# Side-chain swaps in an antibody Fv against isomaltosyltransferase

The target is isomaltosyltransferase (ctsY) from *Sporosarcina globispora*, possibly a single domain of it: VEYEAEFGVQSGVSTNTNHAGYTGTGFVDGFETLGDNVAFDVSVKAAGTYTMKVRYSSGAGNGSRAIYVNNTKVTDLALPQTTSWDTWGTATFSVSLSTGLNTVKVSYDGTSSLGINFDNIAIV

Starting Fv (numbered sequentially per chain, with H: for heavy, L: for light and target residues unprefixed): VH: QVQLQESGPGLVKPSETLSLTCTVSGFSISSYYVHWVRQAPGKGLEWLGVIWSSGRTDYNTPFTSRLTISVDTSKNQFSLKLSSVTAADTAVYYCAREWRGYSYGPFDYWGQGTLVTVSS VL: EIVLTQSPDFQSVTPKEKVTITCRASQSIGSNIHWYQQKPDQSPKLLIKKASQSISGIPSRFSGSGSGTDFTLTINSLEAEDAATYYCHQSYKWPLTFGQGTKLEIK

Co-folded model of the target and the binder:
Amino acid sequence: VEYEAEFGVQSGVSTNTNHAGYTGTGFVDGFETLGDNVAFDVSVKAAGTYTMKVRYSSGAGNGSRAIYVNNTKVTDLALPQTTSWDTWGTATFSVSLSTGLNTVKVSYDGTSSLGINFDNIAIV
Amino acid sequence: QVQLQESGPGLVKPSETLSLTCTVSGFSISSYYVHWVRQAPGKGLEWLGVIWSSGRTDYNTPFTSRLTISVDTSKNQFSLKLSSVTAADTAVYYCAREWRGYSYGPFDYWGQGTLVTVSS
Amino acid sequence: EIVLTQSPDFQSVTPKEKVTITCRASQSIGSNIHWYQQKPDQSPKLLIKKASQSISGIPSRFSGSGSGTDFTLTINSLEAEDAATYYCHQSYKWPLTFGQGTKLEIK
Repeated sequence: VEYEAEFGVQSGVSTNTNHAGYTGTGFVDGFETLGDNVAFDVSVKAAGTYTMKVRYSSGAGNGSRAIYVNNTKVTDLALPQTTSWDTWGTATFSVSLSTGLNTVKVSYDGTSSLGINFDNIAIV
Repeated sequence: QVQLQESGPGLVKPSETLSLTCTVSGFSISSYYVHWVRQAPGKGLEWLGVIWSSGRTDYNTPFTSRLTISVDTSKNQFSLKLSSVTAADTAVYYCAREWRGYSYGPFDYWGQGTLVTVSS
Repeated sequence: EIVLTQSPDFQSVTPKEKVTITCRASQSIGSNIHWYQQKPDQSPKLLIKKASQSISGIPSRFSGSGSGTDFTLTINSLEAEDAATYYCHQSYKWPLTFGQGTKLEIK
């Protein structure tokens, strides 16, 4: 299941279209202040370990974003440099989710780095 | 205090290479992107290029064959070299810091600018 | 390349009046426009980002509006210190470009 960043709940960030190759109607940029984030309501039928995929662009270098599940930080996800701002990468990690609704956030916090263009997440 | 300061020779002969440095303080070079912009006397602003934190550069199309932008992180310095200059390259040259979190600006802090005159 | 056309090129204005400056993009750029003030012999200073977003330390009399191709910078109650040249800047597409400038002078 894919969740477009521009349709997530945006705090301190905004939707933009100034780089090609995004899915949906745009991507999210503007991670400039600690606590800026996009949040998603992710519902799963069974508690367990899922694969989370983050589609992003990081044209300036190796970046990172913090991932929160139900208000608990679960990782600082590495977002390796992409060859340009019009090139998109996918970063993948394992995430534990509870049965039913989970709030998943992609956040700029004290350990995050660089400007990142954030396109979507997928839970598989 | 965020500061950017351009320096270099004020006079360059035609066909030679214009060489400038931008010395920065008050912020980490690894966390921000610095662009070069110039302004011919009595004219508007012209974007020249940027060096990203990875070392990759993007240059405005007319300058791709003549422009080199580099960084020396140990000195907190960005450098601009423009080869084969003509009178059309006479301008005030600025370095400018990109607002964090964006890929193309805006520019929140600018250096004072340095005038370079190309004359025989 | 995206051309930004400002209007007017020049305006002589009276203190306390409302001033508007326009910037038109040659194609739609969303809200990817920024405004700068440049006083004589000084470097540009950022006033407004992303068409309408305020900048800390900039007087509230400066505001921006618009999206797509048509953008406006408004100075609601002009002060003498606002005499300067104003530039719009698009960050939508490489190469980054600026408008030609609008010079404001005080009557």

All structures and outcomes here are computed predictions, not laboratory measurements.

## Design 1

Problem: What happens when H:R56Q in CDR-H2 and the framework swap L:K49N replace two positive charges with amides?

Solution: The design ranks just as poorly as the start, which remains the parent. Neither can be placed reliably on the target, so there are no contacts to compare.

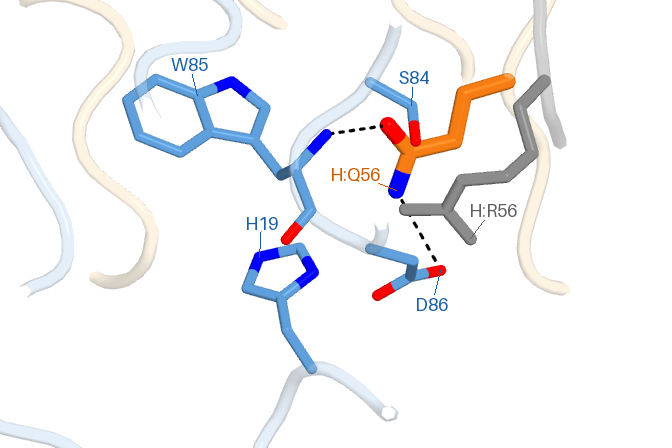
H:R56Q is shown with the old binder overlaid on the new pose, the old side chain gray, the new one orange, and target H19, S84, W85 and D86 blue. Throughout, dashed lines are the polar contacts of just the one model drawn; the text goes by what most predictions agree on, which may be fewer bonds.

## Design 2

Problem: How does H:R100Y, which puts an aromatic ring in place of a CDR-H3 arginine, fare?

Solution: It scores far above the start and becomes the parent. A definite pose emerges, with H:Y100 lying against target E32, Y108 and L114 and hydrogen-bonding to Y108 and the L114 backbone. A flat ring with a polar edge probably suits this partly hydrophobic patch better than a long, flexible cation.

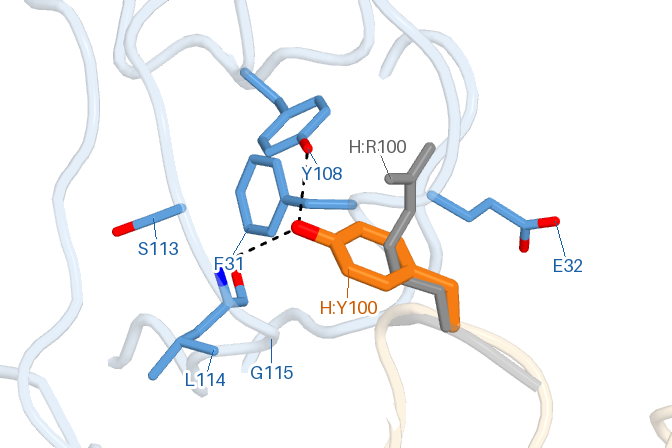
H:R100Y appears with target E32, Y108 and L114.

## Design 3

Problem: What comes of pairing L:K50R with L:Q53K, making CDR-L2 more positive?

Solution: The modelled interface deteriorates sharply, and the parent stays. L:K50 only grazes target S14, N16 and D29, whereas arginine hydrogen-bonds to S14 and forms a salt bridge with D29. L:K53 brushes S14, where glutamine has no lasting contact. These apparent gains do not explain the drop.

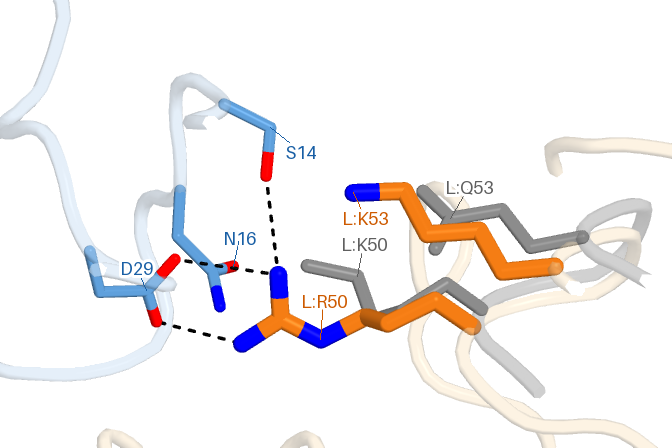
L:K50R and L:Q53K are drawn with target S14, N16 and D29.

## Design 4

Problem: What does L:K50R do alone?

Solution: It is predicted to bind worse and is dropped. The same S14 hydrogen bond and D29 salt bridge replace lysine's glancing contacts, so extra polar bonds need not pay, perhaps because charged groups must shed water to form them. The smaller decline suggests that L:Q53K adds harm in Design 3.

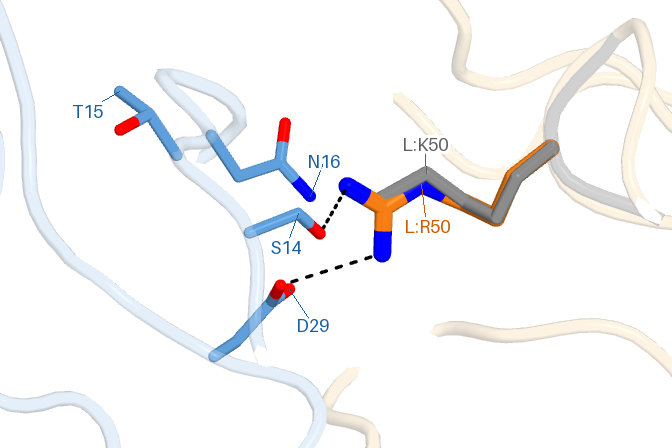
L:K50R is shown with target S14, T15, N16 and D29.

## Design 5

Problem: How do two conservative swaps, H:S30T in CDR-H1 and L:I33L in CDR-L1, compare with the parent?

Solution: They rank far lower and are not kept. Serine and threonine alike skim target L114, and neither L:I33 nor L:L33 holds a contact. Elsewhere, H:S54 loses hydrogen bonds to target Q81 and the A60 backbone, while H:S53, L:N32 and L:Y92 gain contacts with A60, N18 and T17, respectively. The loops may be shifting, but neither swap can be singled out.

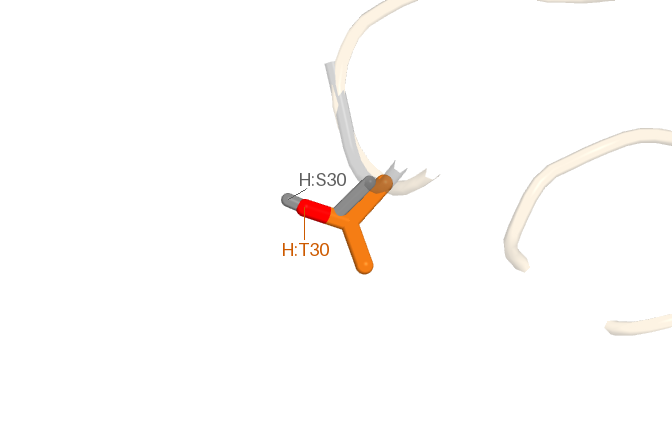
H:S30T is shown with no target residue near enough to draw.

## Design 6

Problem: What follows from adding opposite charges with L:N32D in CDR-L1 and L:W94R in CDR-L3?

Solution: The pair probably scores below the parent, which is retained. Aspartate keeps asparagine's hydrogen bond to target N16, and neither L:W94 nor L:R94 engages the target steadily. H:W99 loses its packing against E32, and the L:S91 backbone its bond to N18. These losses may outweigh new contacts from H:R56 to S84 and from L:Y92 to T17.

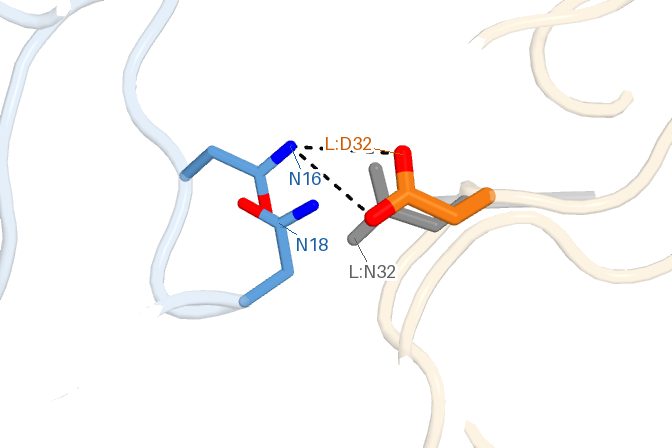
L:N32D appears with target N16 and N18.

## Design 7

Problem: What if H:S30T and L:N32D are combined with H:E98Q, which removes a negative charge from CDR-H3?

Solution: The modelled interface improves, and all three swaps enter the parent. H:T30 still skims target L114, neither H:E98 nor H:Q98 has a stable contact, and L:D32 trades the N16 hydrogen bond for light contact with N16 and N18. The backbone bond to N18 passes from L:S91 to L:Y92, H:S53 now bonds to A60 through its own backbone, and H:Y104 stops packing against H19. H:E98Q is the only swap not seen before, but it is not isolated, and the contacts offer no clear cause.

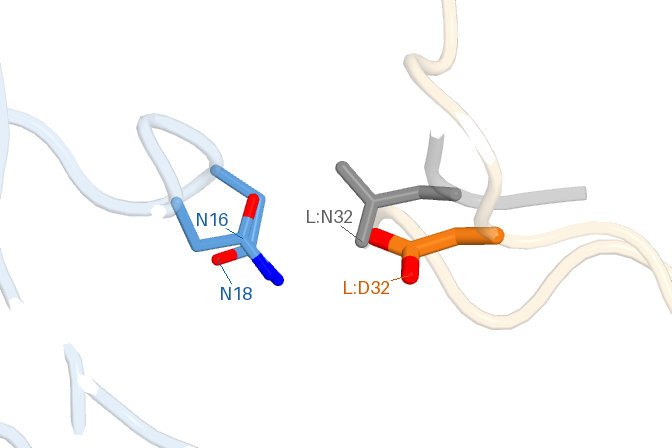
L:N32D, one of the three swaps, is drawn with target N16 and N18.

## Design 8

Problem: What is the effect of H:Y102K, which exchanges a CDR-H3 ring for a positive side chain?

Solution: It is predicted to be severely damaging and is discarded. In the parent, H:Y102 rests against target D29, G30 and E32 and hydrogen-bonds to E32. With lysine, no reliable pose remains. Although the nearby acids might seem to invite a cation, this surface appears to need tyrosine's broad ring, its hydroxyl, or both.

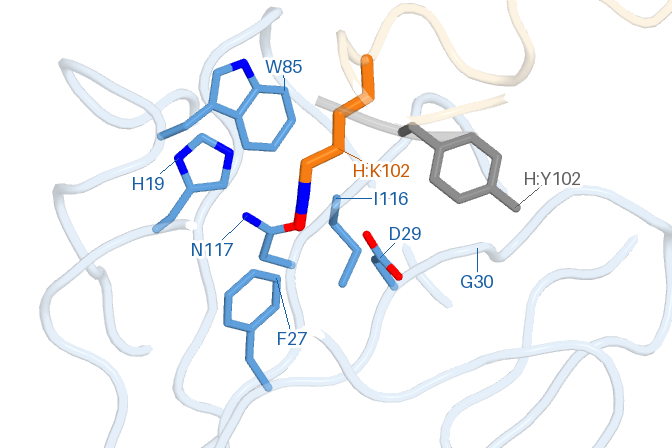
H:Y102K is shown with target H19, D29, G30 and W85.

## Design 9

Problem: Where does a design with H:S53T in CDR-H2, L:K50R in CDR-L2 and L:K93S in CDR-L3 rank?

Solution: It ranks about level with the parent, which stays. H:T53 keeps the backbone-to-backbone bond with target A60 and adds a side-chain bond to that backbone, while H:Y104 regains H19. L:R50 brushes S14 as well as N16, and neither L:K93 nor L:S93 holds a contact. The swaps could be individually neutral or could offset one another.

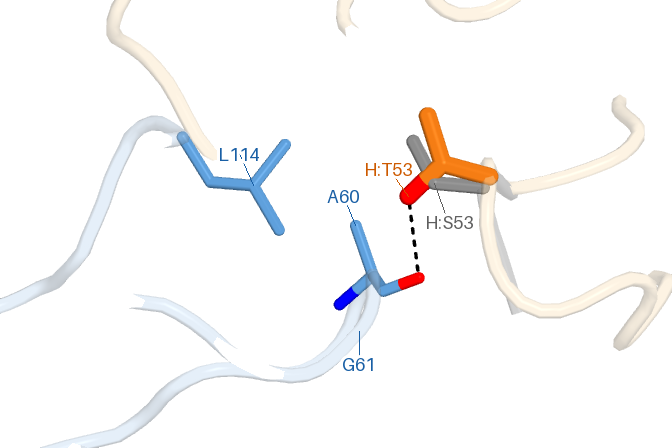
H:S53T appears with target A60, G61 and L114.

## Design 10

Problem: How does H:S53T fare alongside L:W94R?

Solution: The pair is predicted to be advantageous and is carried forward. Threonine again adds a hydrogen bond to the target's A60 backbone, and H:Y104 again meets H19. L:R94, like the tryptophan it replaces, has no persistent contact, but nearby L:Y92 now packs against T17 and bonds to its backbone. An indirect effect on CDR-L3 is plausible, though neither swap is tested alone and Design 6 suggests that context matters.

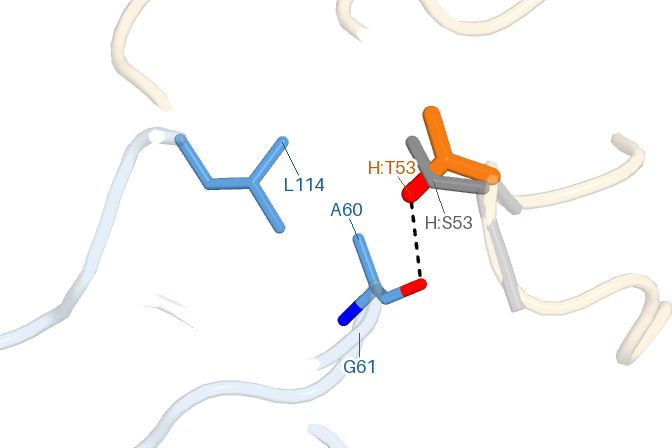
H:S53T is drawn beside target A60, G61 and L114.

## Design 11

Problem: What do L:I33L and L:K50R do on this parent?

Solution: They are predicted to be tolerated, with no real gain, and are not adopted. Leucine, like isoleucine, makes no lasting contact, while arginine exchanges a faint touch on target N16 for a hydrogen bond to S14. Both swaps appear in earlier losing designs, so their cost may depend on the surrounding sequence.

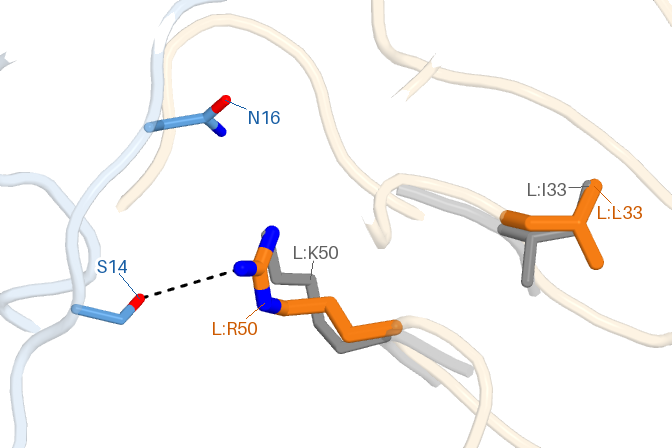
L:K50R and L:I33L are shown with target S14 and N16.

## Design 12

Problem: What happens when H:Y33H puts a smaller ring in CDR-H1?

Solution: The design scores about the same, leaving the parent in place. Either ring packs against target A60. H:R56 gains contacts with Q81 and the T82 and T83 backbones, while backbone bonds from H:T53 to A60 and from H:G101 to G30 disappear. The gains and losses may balance.

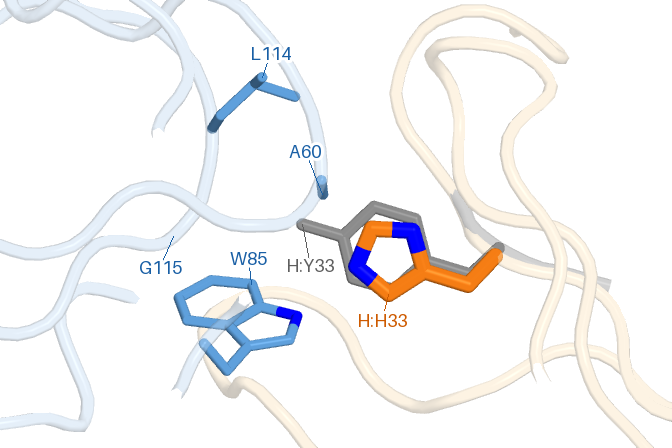
H:Y33H appears with target A60, W85, L114 and G115.

## Design 13

Problem: How does the same exchange play out in CDR-H3, as H:Y100H?

Solution: Predicted binding is essentially unchanged, and the parent keeps tyrosine. Histidine preserves the packing against target E32, Y108 and L114 and the hydrogen bond to Y108. The bond to the L114 backbone is lost, as is H:Y104's contact with H19, so both seem dispensable while a polar ring fills this site.

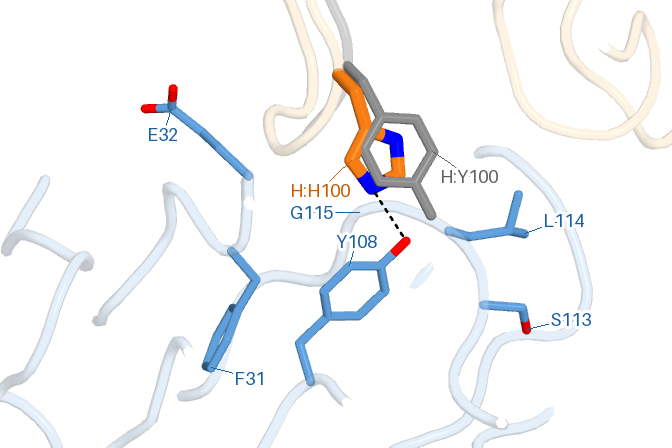
H:Y100H is drawn with target E32, Y108 and L114.

## Design 14

Problem: What results from combining L:I33L, L:K50R and L:K93S, one swap in each light-chain CDR?

Solution: The modelled interface holds about steady, and the parent is unchanged. Light-chain positions 33 and 93 lack stable contacts before and after, and arginine merely grazes target S14 in addition to N16. Such marginal involvement fits the flat result.

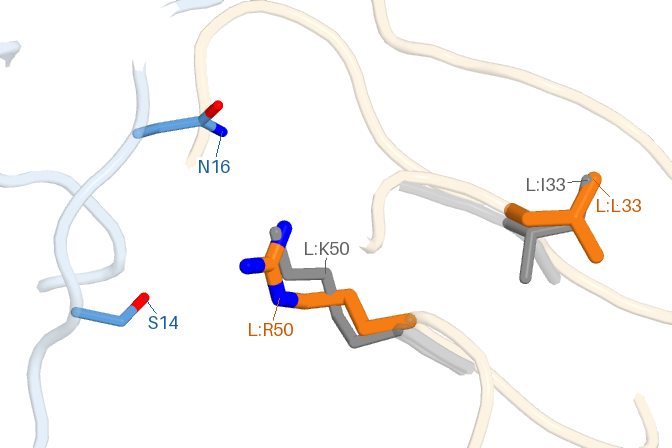
L:K50R and L:I33L appear beside target S14 and N16.

## What this target wants

Design 10 is the best overall and ranks far above the start. It carries H:S30T, H:S53T, H:E98Q, H:R100Y, L:N32D and L:W94R.

Final sequence: VH: QVQLQESGPGLVKPSETLSLTCTVSGFSITSYYVHWVRQAPGKGLEWLGVIWTSGRTDYNTPFTSRLTISVDTSKNQFSLKLSSVTAADTAVYYCARQWYGYSYGPFDYWGQGTLVTVSS VL: EIVLTQSPDFQSVTPKEKVTITCRASQSIGSDIHWYQQKPDQSPKLLIKKASQSISGIPSRFSGSGSGTDFTLTINSLEAEDAATYYCHQSYKRPLTFGQGTKLEIK

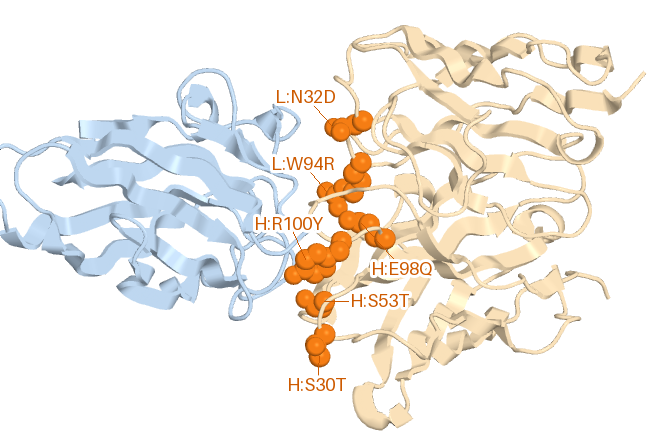
The final complex shows the target in pale blue and the binder in pale orange, with side chains that differ from the start as orange spheres.

Above all, the predictions favor polar aromatic rings in CDR-H3: tyrosine or histidine at H:100 against target E32, Y108 and L114, and tyrosine at H:102 across D29, G30 and E32. Target E32 also takes a hydrogen bond from H:W99 and a salt bridge from L:K49, while H:S103 sits against H19 and W85.

Around target A60, the favored design packs rings, H:W52 and H:Y33 (where histidine also serves), and uses the small hydroxyl residues H:T53 and H:S54 to bond to the backbone. In the light chain, L:D32 bonds to target N16 and L:Y92 covers T17 and N18. Several of these positions are never varied, so their roles rest on the modelled pose alone.

The predictions argue against arginine at H:100, lysine at H:102, and L:K50R with L:Q53K, despite the target's acidic residues. No design containing L:K50R beats its parent. Conservative swaps and those without direct contacts are best judged in combination, since the same swap can appear in both higher- and lower-ranking designs.